Client: This site is a sheet of strands where greasy side chains lie among polar and charged ones, so a binder must cover the former without stranding the latter. The target is a polysaccharide lyase beta-sandwich domain-containing protein from Streptobacillus moniliformis.

Target sequence: MKRLDNVAHIIKKDNILAINSWKSDKLYFDGIEINNEISLIRKVNGTNVSLTIADPNHRLSEAKIVLDGYYTSKDLPVINKNNKTIITFKLDKNGMSKTINLIKK

Starting nanobody: QVQLVESGGGLVQPGGSLRLSCAASRSISSFFQMGWYRQAPGKERESVASHLSDGGTKYADSVKGRFTISRDNAKNTVYLQMNSLKPEDTAVYYCTTLSFSGEGFSWGQGTQVTVSS

Co-folded model of the target and the binder:
């Protein structure tokens, strides 16, 4: 379990990575870049990857996540460019979390 | 799925104290995060306090030094001790969890806190 100053709380255990970001600037860890104050859980099972993202304060109209490498998704369009995958999506006003299912290429 | 039930709200004068409780329908020892947020009439919800599985805590600046989050794993309960209450603390307070399962966040029904002379 690890903390990064007053920027984020990060727990990585087995196939699960959990990040609670308290900074609106970019935060990069373990192949994920986020630029919002959000909570994120990544689960990896082979090439199947899920991201669960929450913003309980509803401070965001949308979130942007950048992953190292190329992924596809059945849930929403993603942009593959320069060995990165860019995901932008809107957060539901009542939604506490949204799960995005990805497949790593 | 997790059911969360908040209690302990009420009417209190400025300077007073309240302790909110959040009972979970299953073991909280494996949750990544449990927390409290609040929503005042006509305002957006805001995070108040959070408690992580590693024991770490975070507080909104507006409540630091006055509110304390804690948990009792044996009772599957999270607490919010609120001291030195101010009228601006008036809101519905909601308990939340973020589990390592695929459920994401879960929310309670809320408990009303009113701070008024």
């Amino acid at each position: 379990m690890k903390r990064l100053d007053n920027v984020a709380h990060i727990i990585k255990k087995d196939n699960i990575l959990a990040i609670n970001s308290w900074k609106s600037d970019k935060l990069y860890f373990d192949g994920i870049e986020i630029n919002n104050e959000i909570s994120l859980i990544r689960k990896v099972n082979g090439t199947n990857v899920s991201l669960t993202i929450a913003d309980p304060n509803h401070r965001l109209s949308e979130a942007k996540i950048v992953l190292d490498g190329y992924y596809t998704s059945k849930d929403l369009p993603v942009i593959n460019k320069n060995n990165k995958t860019i995901i932008t999506f809107k957060l539901d006003k009542n939604g506490m979390s949204k799960t995005i299912n990805l497949i790593k290429k | 799925q997790v059911q969360l039930v908040e209690s302990g709200g009420g009417l209190v004068q400025p300077g007073g104290s309240l302790r909110l409780s959040c009972a979970a329908s299953r073991s909280i020892s494996s949750f990544f995060q449990m927390g409290w947020y609040r929503q005042a009439p006509g305002k957006e919800r805001e995070s108040v306090a959070s408690h992580l599985s590693d024991g770490g805590t975070k507080y909104a600046d507006s409540v630091k030094g006055r509110f304390t989050i804690s948990r009792d794993n044996a009772k599957n309960t999270v607490y919010l001790q609120m001291n030195s209450l101010k009228p601006e603390d008036t809101a519905v307070y909601y308990c939340t969890t973020l589990s390592f399962s695929g459920e994401g966040f879960s929310w309670g029904q809320g408990t009303q806190v009113t701070v008024s002379s």

Consultant: All structures and outcomes here are computed by comparing predicted complexes, and none is measured. Numbering runs sequentially along each chain, without an antibody scheme.

Client: Which direction does binding move with G55R?

Consultant: Downward, as predicted. This CDR2 glycine grazes target R3, and the variant has no reliable placement. Arginine may repel R3, or the loop may need glycine's flexibility.

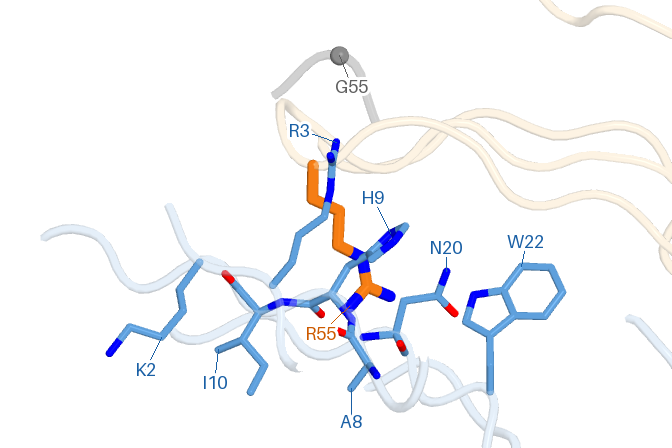
G55R laid onto the earlier pose near target R3 and H9, with the old side chain gray, the new one orange and target residues blue. The close-ups each come from a single predicted structure, whose polar contacts are dashed; the discussion ignores those that don't recur across predictions.

Client: Does G56E/G102W improve affinity?

Consultant: No, predicted affinity drops. G56 in CDR2 brushes target R3, and G102 in CDR3 brushes target K43. The pose becomes uncertain; either larger residue could strain its loop.

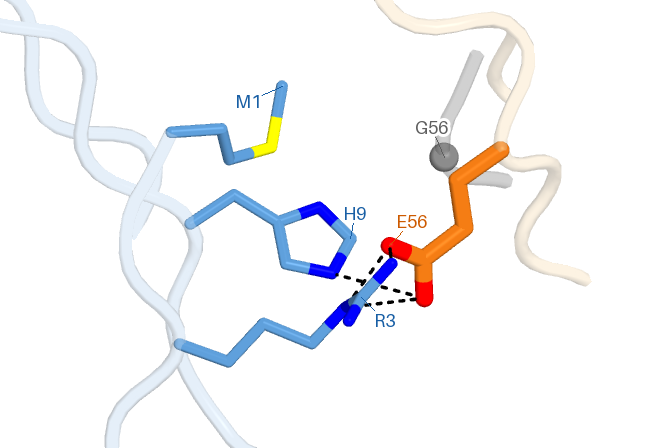
G56E beside target M1, R3 and H9.

Client: Is F32Y/G104P likely to hurt the interaction?

Consultant: Yes, it likely does, leaving no dependable pose. F32 in CDR1 rests against target I11, A18, I19 and N20, while G104 in CDR3 skims target T52 and S97. A buried hydroxyl or a stiffened backbone could be responsible.

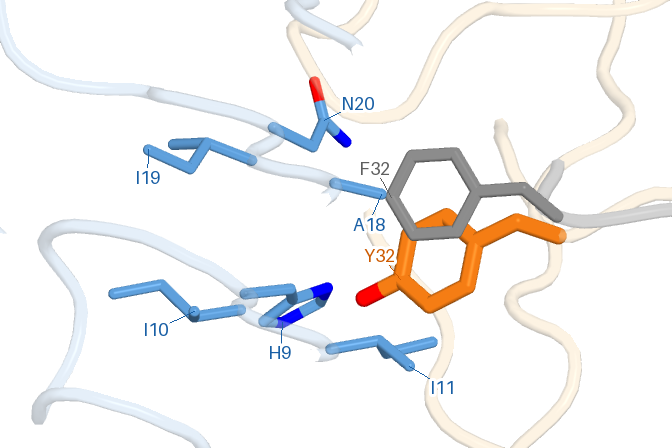
F32Y laid onto the earlier pose near target I11, A18, I19 and N20.

Client: How would L52F fare?

Consultant: Likely better, and it becomes the best design so far. The CDR2 leucine touches target H9; phenylalanine also reaches target N20. The wider coverage apparently outweighs a lost backbone hydrogen bond between binder F100 and target K43.

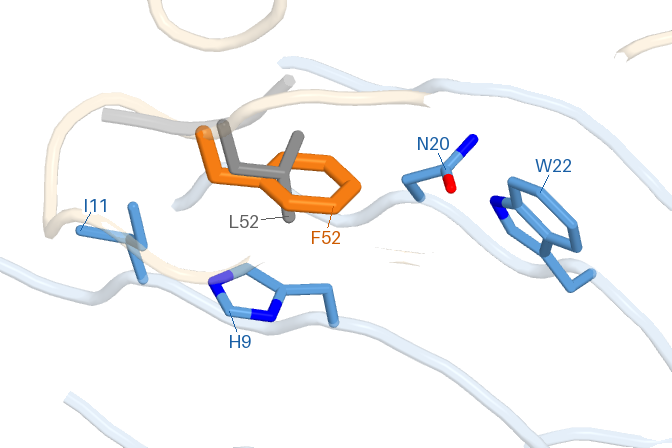
L52F near target H9 and N20.

Client: In what direction, if any, would F52N move binding?

Consultant: Downward in the prediction, with no settled pose. Asparagine is smaller and polar, so it probably cannot replace the ring's nonpolar contact with target H9 and N20.

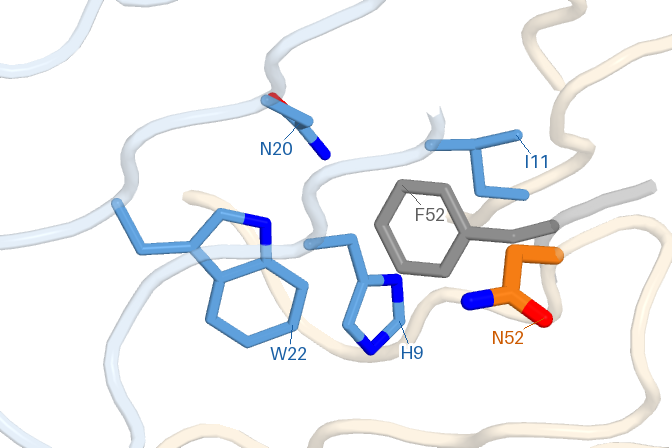
F52N near target H9 and N20.

Client: Which way does binding go with D54T/G56S?

Consultant: Sharply downward, as modelled. D54 in CDR2 hydrogen-bonds to target H9 and touches M1 and I11 there; binder G56 skirts target R3 and H9. The variant cannot be placed reliably. Losing the carboxylate is a plausible cause, but the glycine changes too.

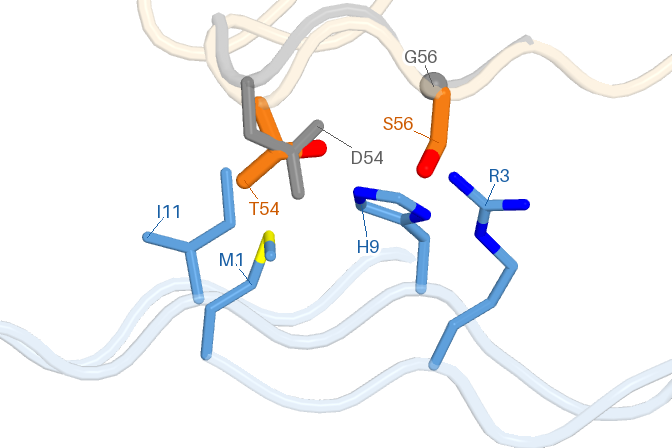
D54T/G56S laid onto the earlier pose near target M1, R3, H9 and I11.

Client: Does S99I raise affinity?

Consultant: No, predicted affinity is steady. Both side chains at this CDR3 position only graze target I41, so the extra carbon seems to find little to cover. Binder F52 gains contact with target W22, but we keep S99.

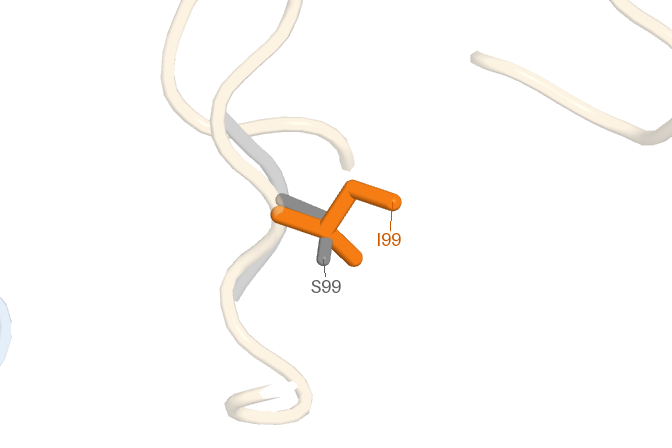
S99I, with no target residue close enough to be drawn.

Client: Would T57V/F105L harm the interaction?

Consultant: No, it is expected to help, and both edits carry forward. Position 57 in CDR2 has no lasting target contact either way. In CDR3, L105 retains contact with target A54 and P56 and the backbone hydrogen bond to target S97, but both it and binder W107 lose target M96. These contacts don't explain the gain.

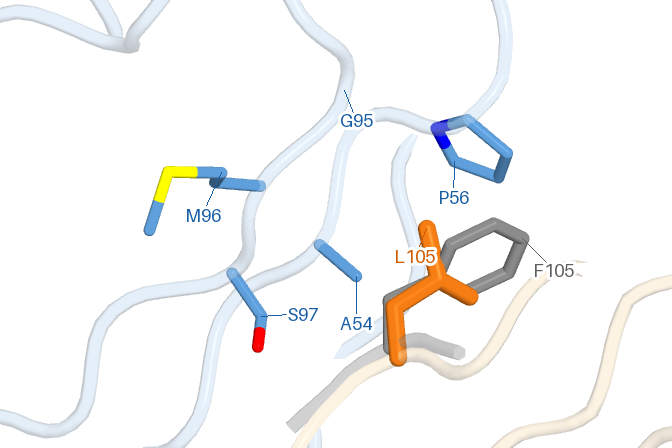
F105L near target A54, P56, M96 and S97.

Client: How would D54H/L98Y compare with the best design so far?

Consultant: Likely far worse, with no trustworthy pose. D54 hydrogen-bonds to target H9, and L98 in CDR3 lies against target I41 and A54. Histidine removes a negative charge and tyrosine may crowd that nonpolar patch; their effects can't be separated.

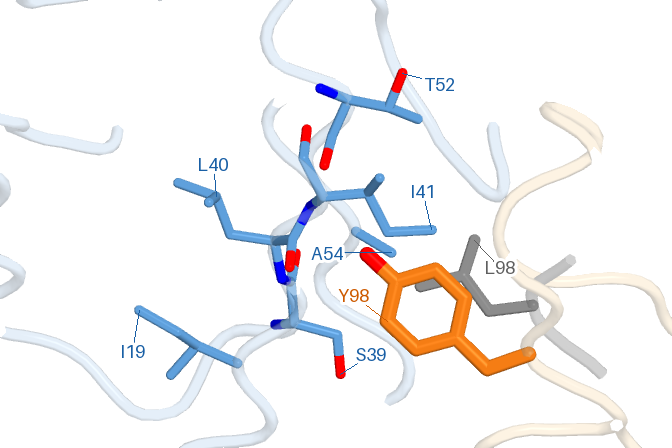
L98Y near target S39, I41 and A54.

Client: Where, if anywhere, would D54I/S101Y take binding?

Consultant: Far downward, by prediction, and the placement is uncertain. Isoleucine cannot make aspartate's side-chain hydrogen bond to target H9. Tyrosine also adds bulk in CDR3, where S101 only brushes target K43.

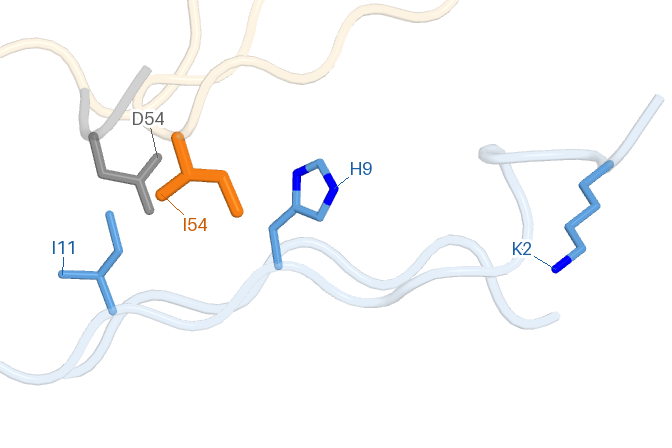
D54I near target K2, H9 and I11.

Client: Which direction does binding move with S50A?

Consultant: Nowhere; the prediction stays flat, and S50 stays. This CDR2 serine's faint contact with target W22 disappears, while framework Y37 gains contact with target N57. The hydroxyl seems to contribute little.

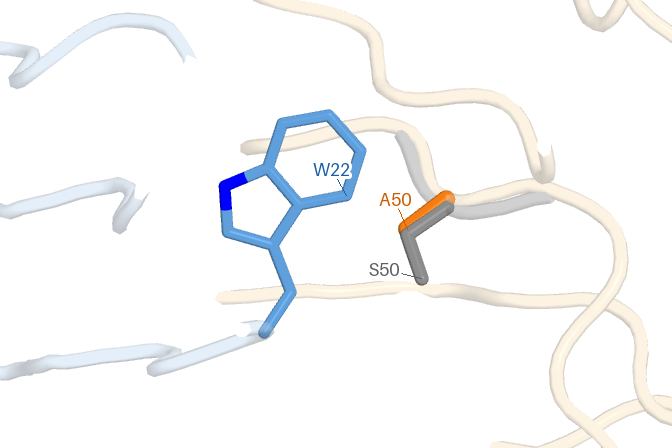
S50A beside target W22.

Client: Does I28L/F52I improve affinity?

Consultant: Yes, predicted affinity improves, making this the best design so far. Position 28 in CDR1 has no steady target contact before or after. I52 still covers target H9 and N20, so a ring appears unnecessary. Framework Y37 and R45 gain target M96, and R45 hydrogen-bonds to the backbone of target K93. Meanwhile binder E44 loses its salt bridge to target R59, and binder W107 leaves target P56. The fit may shift overall, but neither edit can take sole credit.

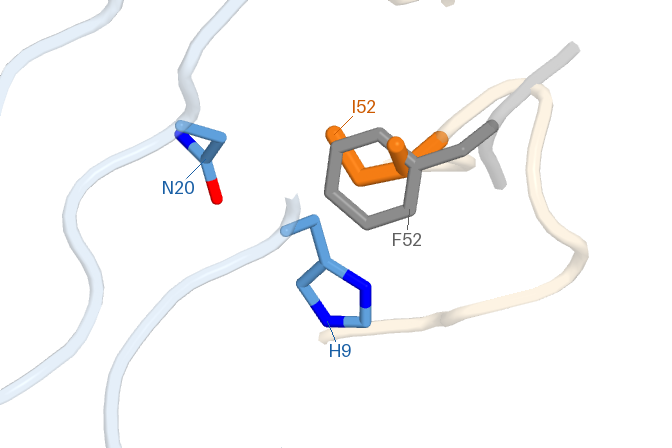
F52I near target H9 and N20.

Client: Is S30D/Q33R likely to hurt?

Consultant: No, it should help, according to the prediction, and both CDR1 edits are kept. Position 30 stays without steady target contact. Q33 hydrogen-bonds to target S39; the longer arginine keeps that bond, adds one to target N20 and leans on target P56. Binder I52 gains target W22, while R45 loses its bond to target K93. Arginine's reach is a plausible explanation, though D30 may contribute.

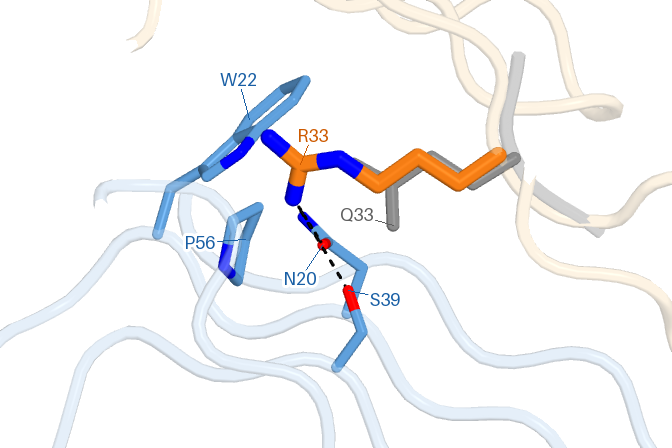
Q33R near target N20, S39 and P56.

Client: How would the binder fare with F100I?

Consultant: Likely far worse. The CDR3 ring covers target I11 and A18, whereas isoleucine touches target I16 instead, and binder F32 loses target I41. Being hydrophobic is apparently not enough; the ring's shape seems to matter.

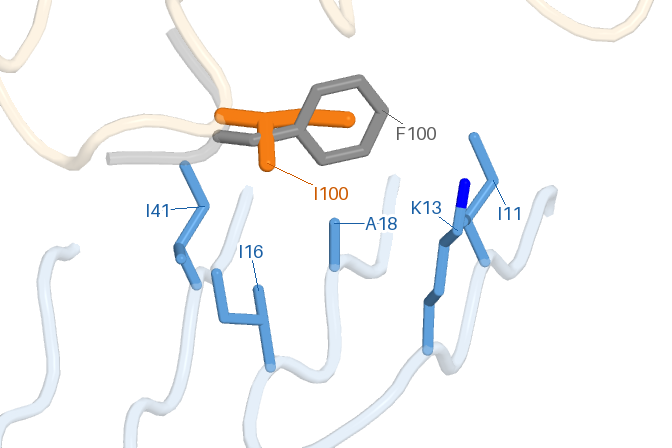
F100I near target I11, I16, A18 and I41.

Client: In what direction, if any, would D54G/F100W move binding?

Consultant: Steeply downward in the prediction, leaving no credible pose. Glycine removes the side chain that now forms a salt bridge with target R3 and a hydrogen bond with target H9. Tryptophan may also be too large for the place F100 fills over target I11 and A18.

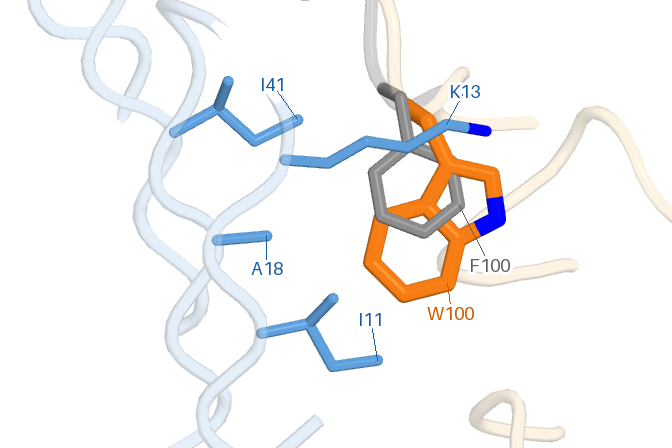
F100W near target I11, A18 and I41.

Client: Which way does binding go with R33K/S99E?

Consultant: It stays about level, as computed, so neither edit is kept. Lysine preserves the hydrogen bonds to target N20 and S39 but loses target P56. E99 grazes target I41 as serine does, and binder G102 loses its backbone bond to target T52. Either long, positive donor seems workable at 33.

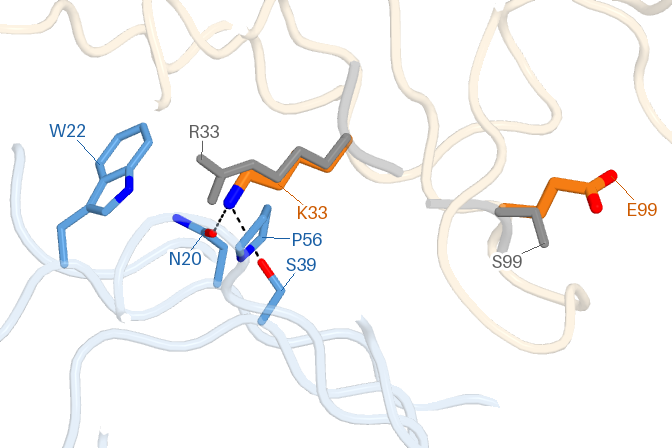
R33K/S99E with target N20, W22, S39 and P56.

Client: Does F32W improve affinity?

Consultant: No, predicted affinity drops greatly, and the pose becomes unreliable. F32 nestles among target I11, A18, I19, N20 and I41, a space that probably cannot take the larger indole.

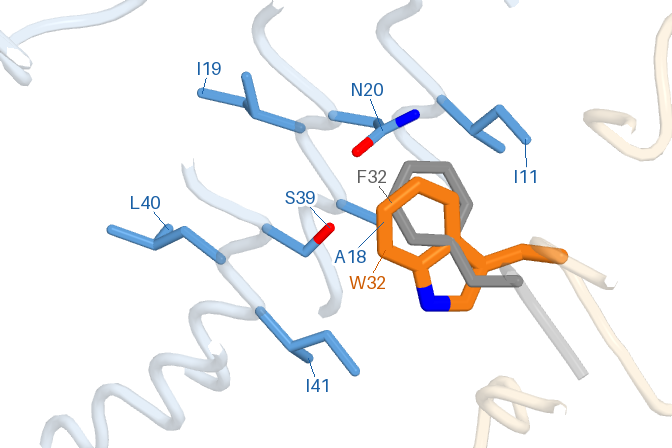
F32W near target I11, A18, I19, N20 and I41.

Client: Would K58R/F100S hurt the interaction?

Consultant: Yes, it likely hurts badly. In CDR2, R58 keeps lysine's contact with target W22 and salt bridge to target E37. S100 abandons target I11 and A18 for I16 and a backbone bond to K43, which binder S101 loses. Binder F32 trades target I19 and N20 for I16, and binder R45 gains a bond to the backbone of target N94. Given F100I, the missing ring is the likelier cause.

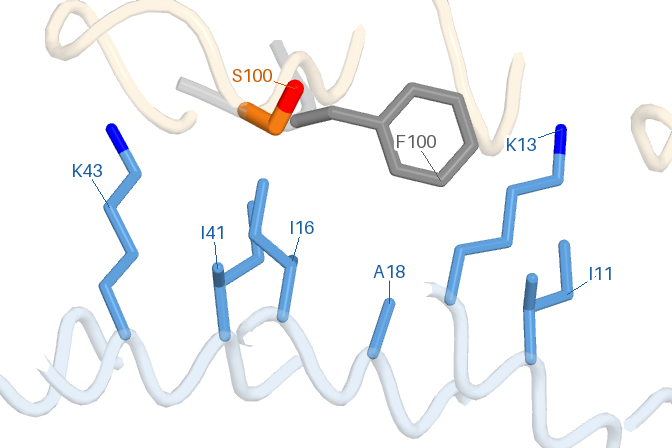
F100S near target I11, I16, A18 and K43.

Client: How would F32S/L105R compare with the best design so far?

Consultant: Likely far worse, with no dependable placement. Serine is too small to fill the hydrophobic seat of F32. Arginine brings charge where L105 lies against target A54 and M96. Either could be costly.

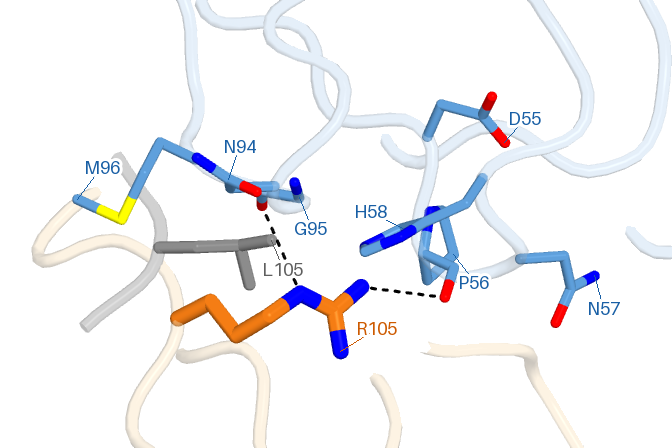
L105R near target P56, N94 and M96.

Client: Which design is best overall?

Consultant: The one carrying I28L/S30D/Q33R/L52I/T57V/F105L. It is predicted to bind far better than the start, and its modelled interface is confident.

Final sequence: QVQLVESGGGLVQPGGSLRLSCAASRSLSDFFRMGWYRQAPGKERESVASHISDGGVKYADSVKGRFTISRDNAKNTVYLQMNSLKPEDTAVYYCTTLSFSGEGLSWGQGTQVTVSS

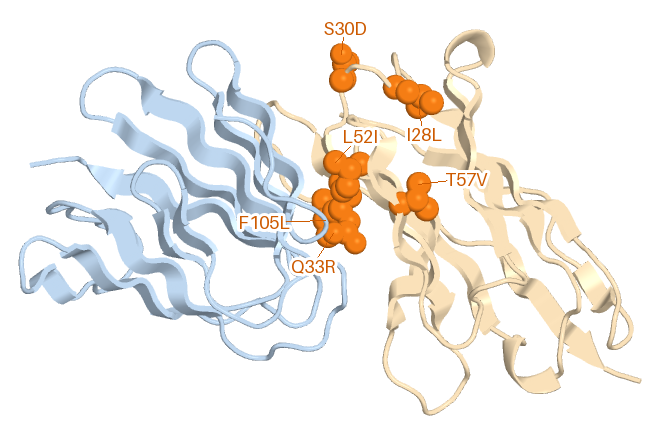
The whole final complex, with the target pale blue, the binder pale orange and side chains that differ from the start as orange spheres.

Client: What does this target want from a binder?

Consultant: The predictions favor phenylalanine at binder positions 32 and 100, covering the patch around target I11 and A18. Leucines at 98 and 105 extend that cover to target I41, A54 and M96, with framework Y37, R45 and W107 also meeting M96. Position 52 suits a sizeable nonpolar side chain against target H9 and N20.

Around this core, they favor arginine or lysine at 33 for target N20 and S39, and aspartate at 54 for target R3 and H9, although D54 is never changed alone. Binder K58 pairs with target E37, and the CDR3 backbone bonds to target K43, T52 and S97. Positions 50 and 99 look tolerant.

They argue against resizing either phenylalanine, putting asparagine at 52 or putting arginine at 55. From paired edits only, they also caution against removing D54, enlarging L98, charging position 105 or replacing the glycines at 56, 102 and 104.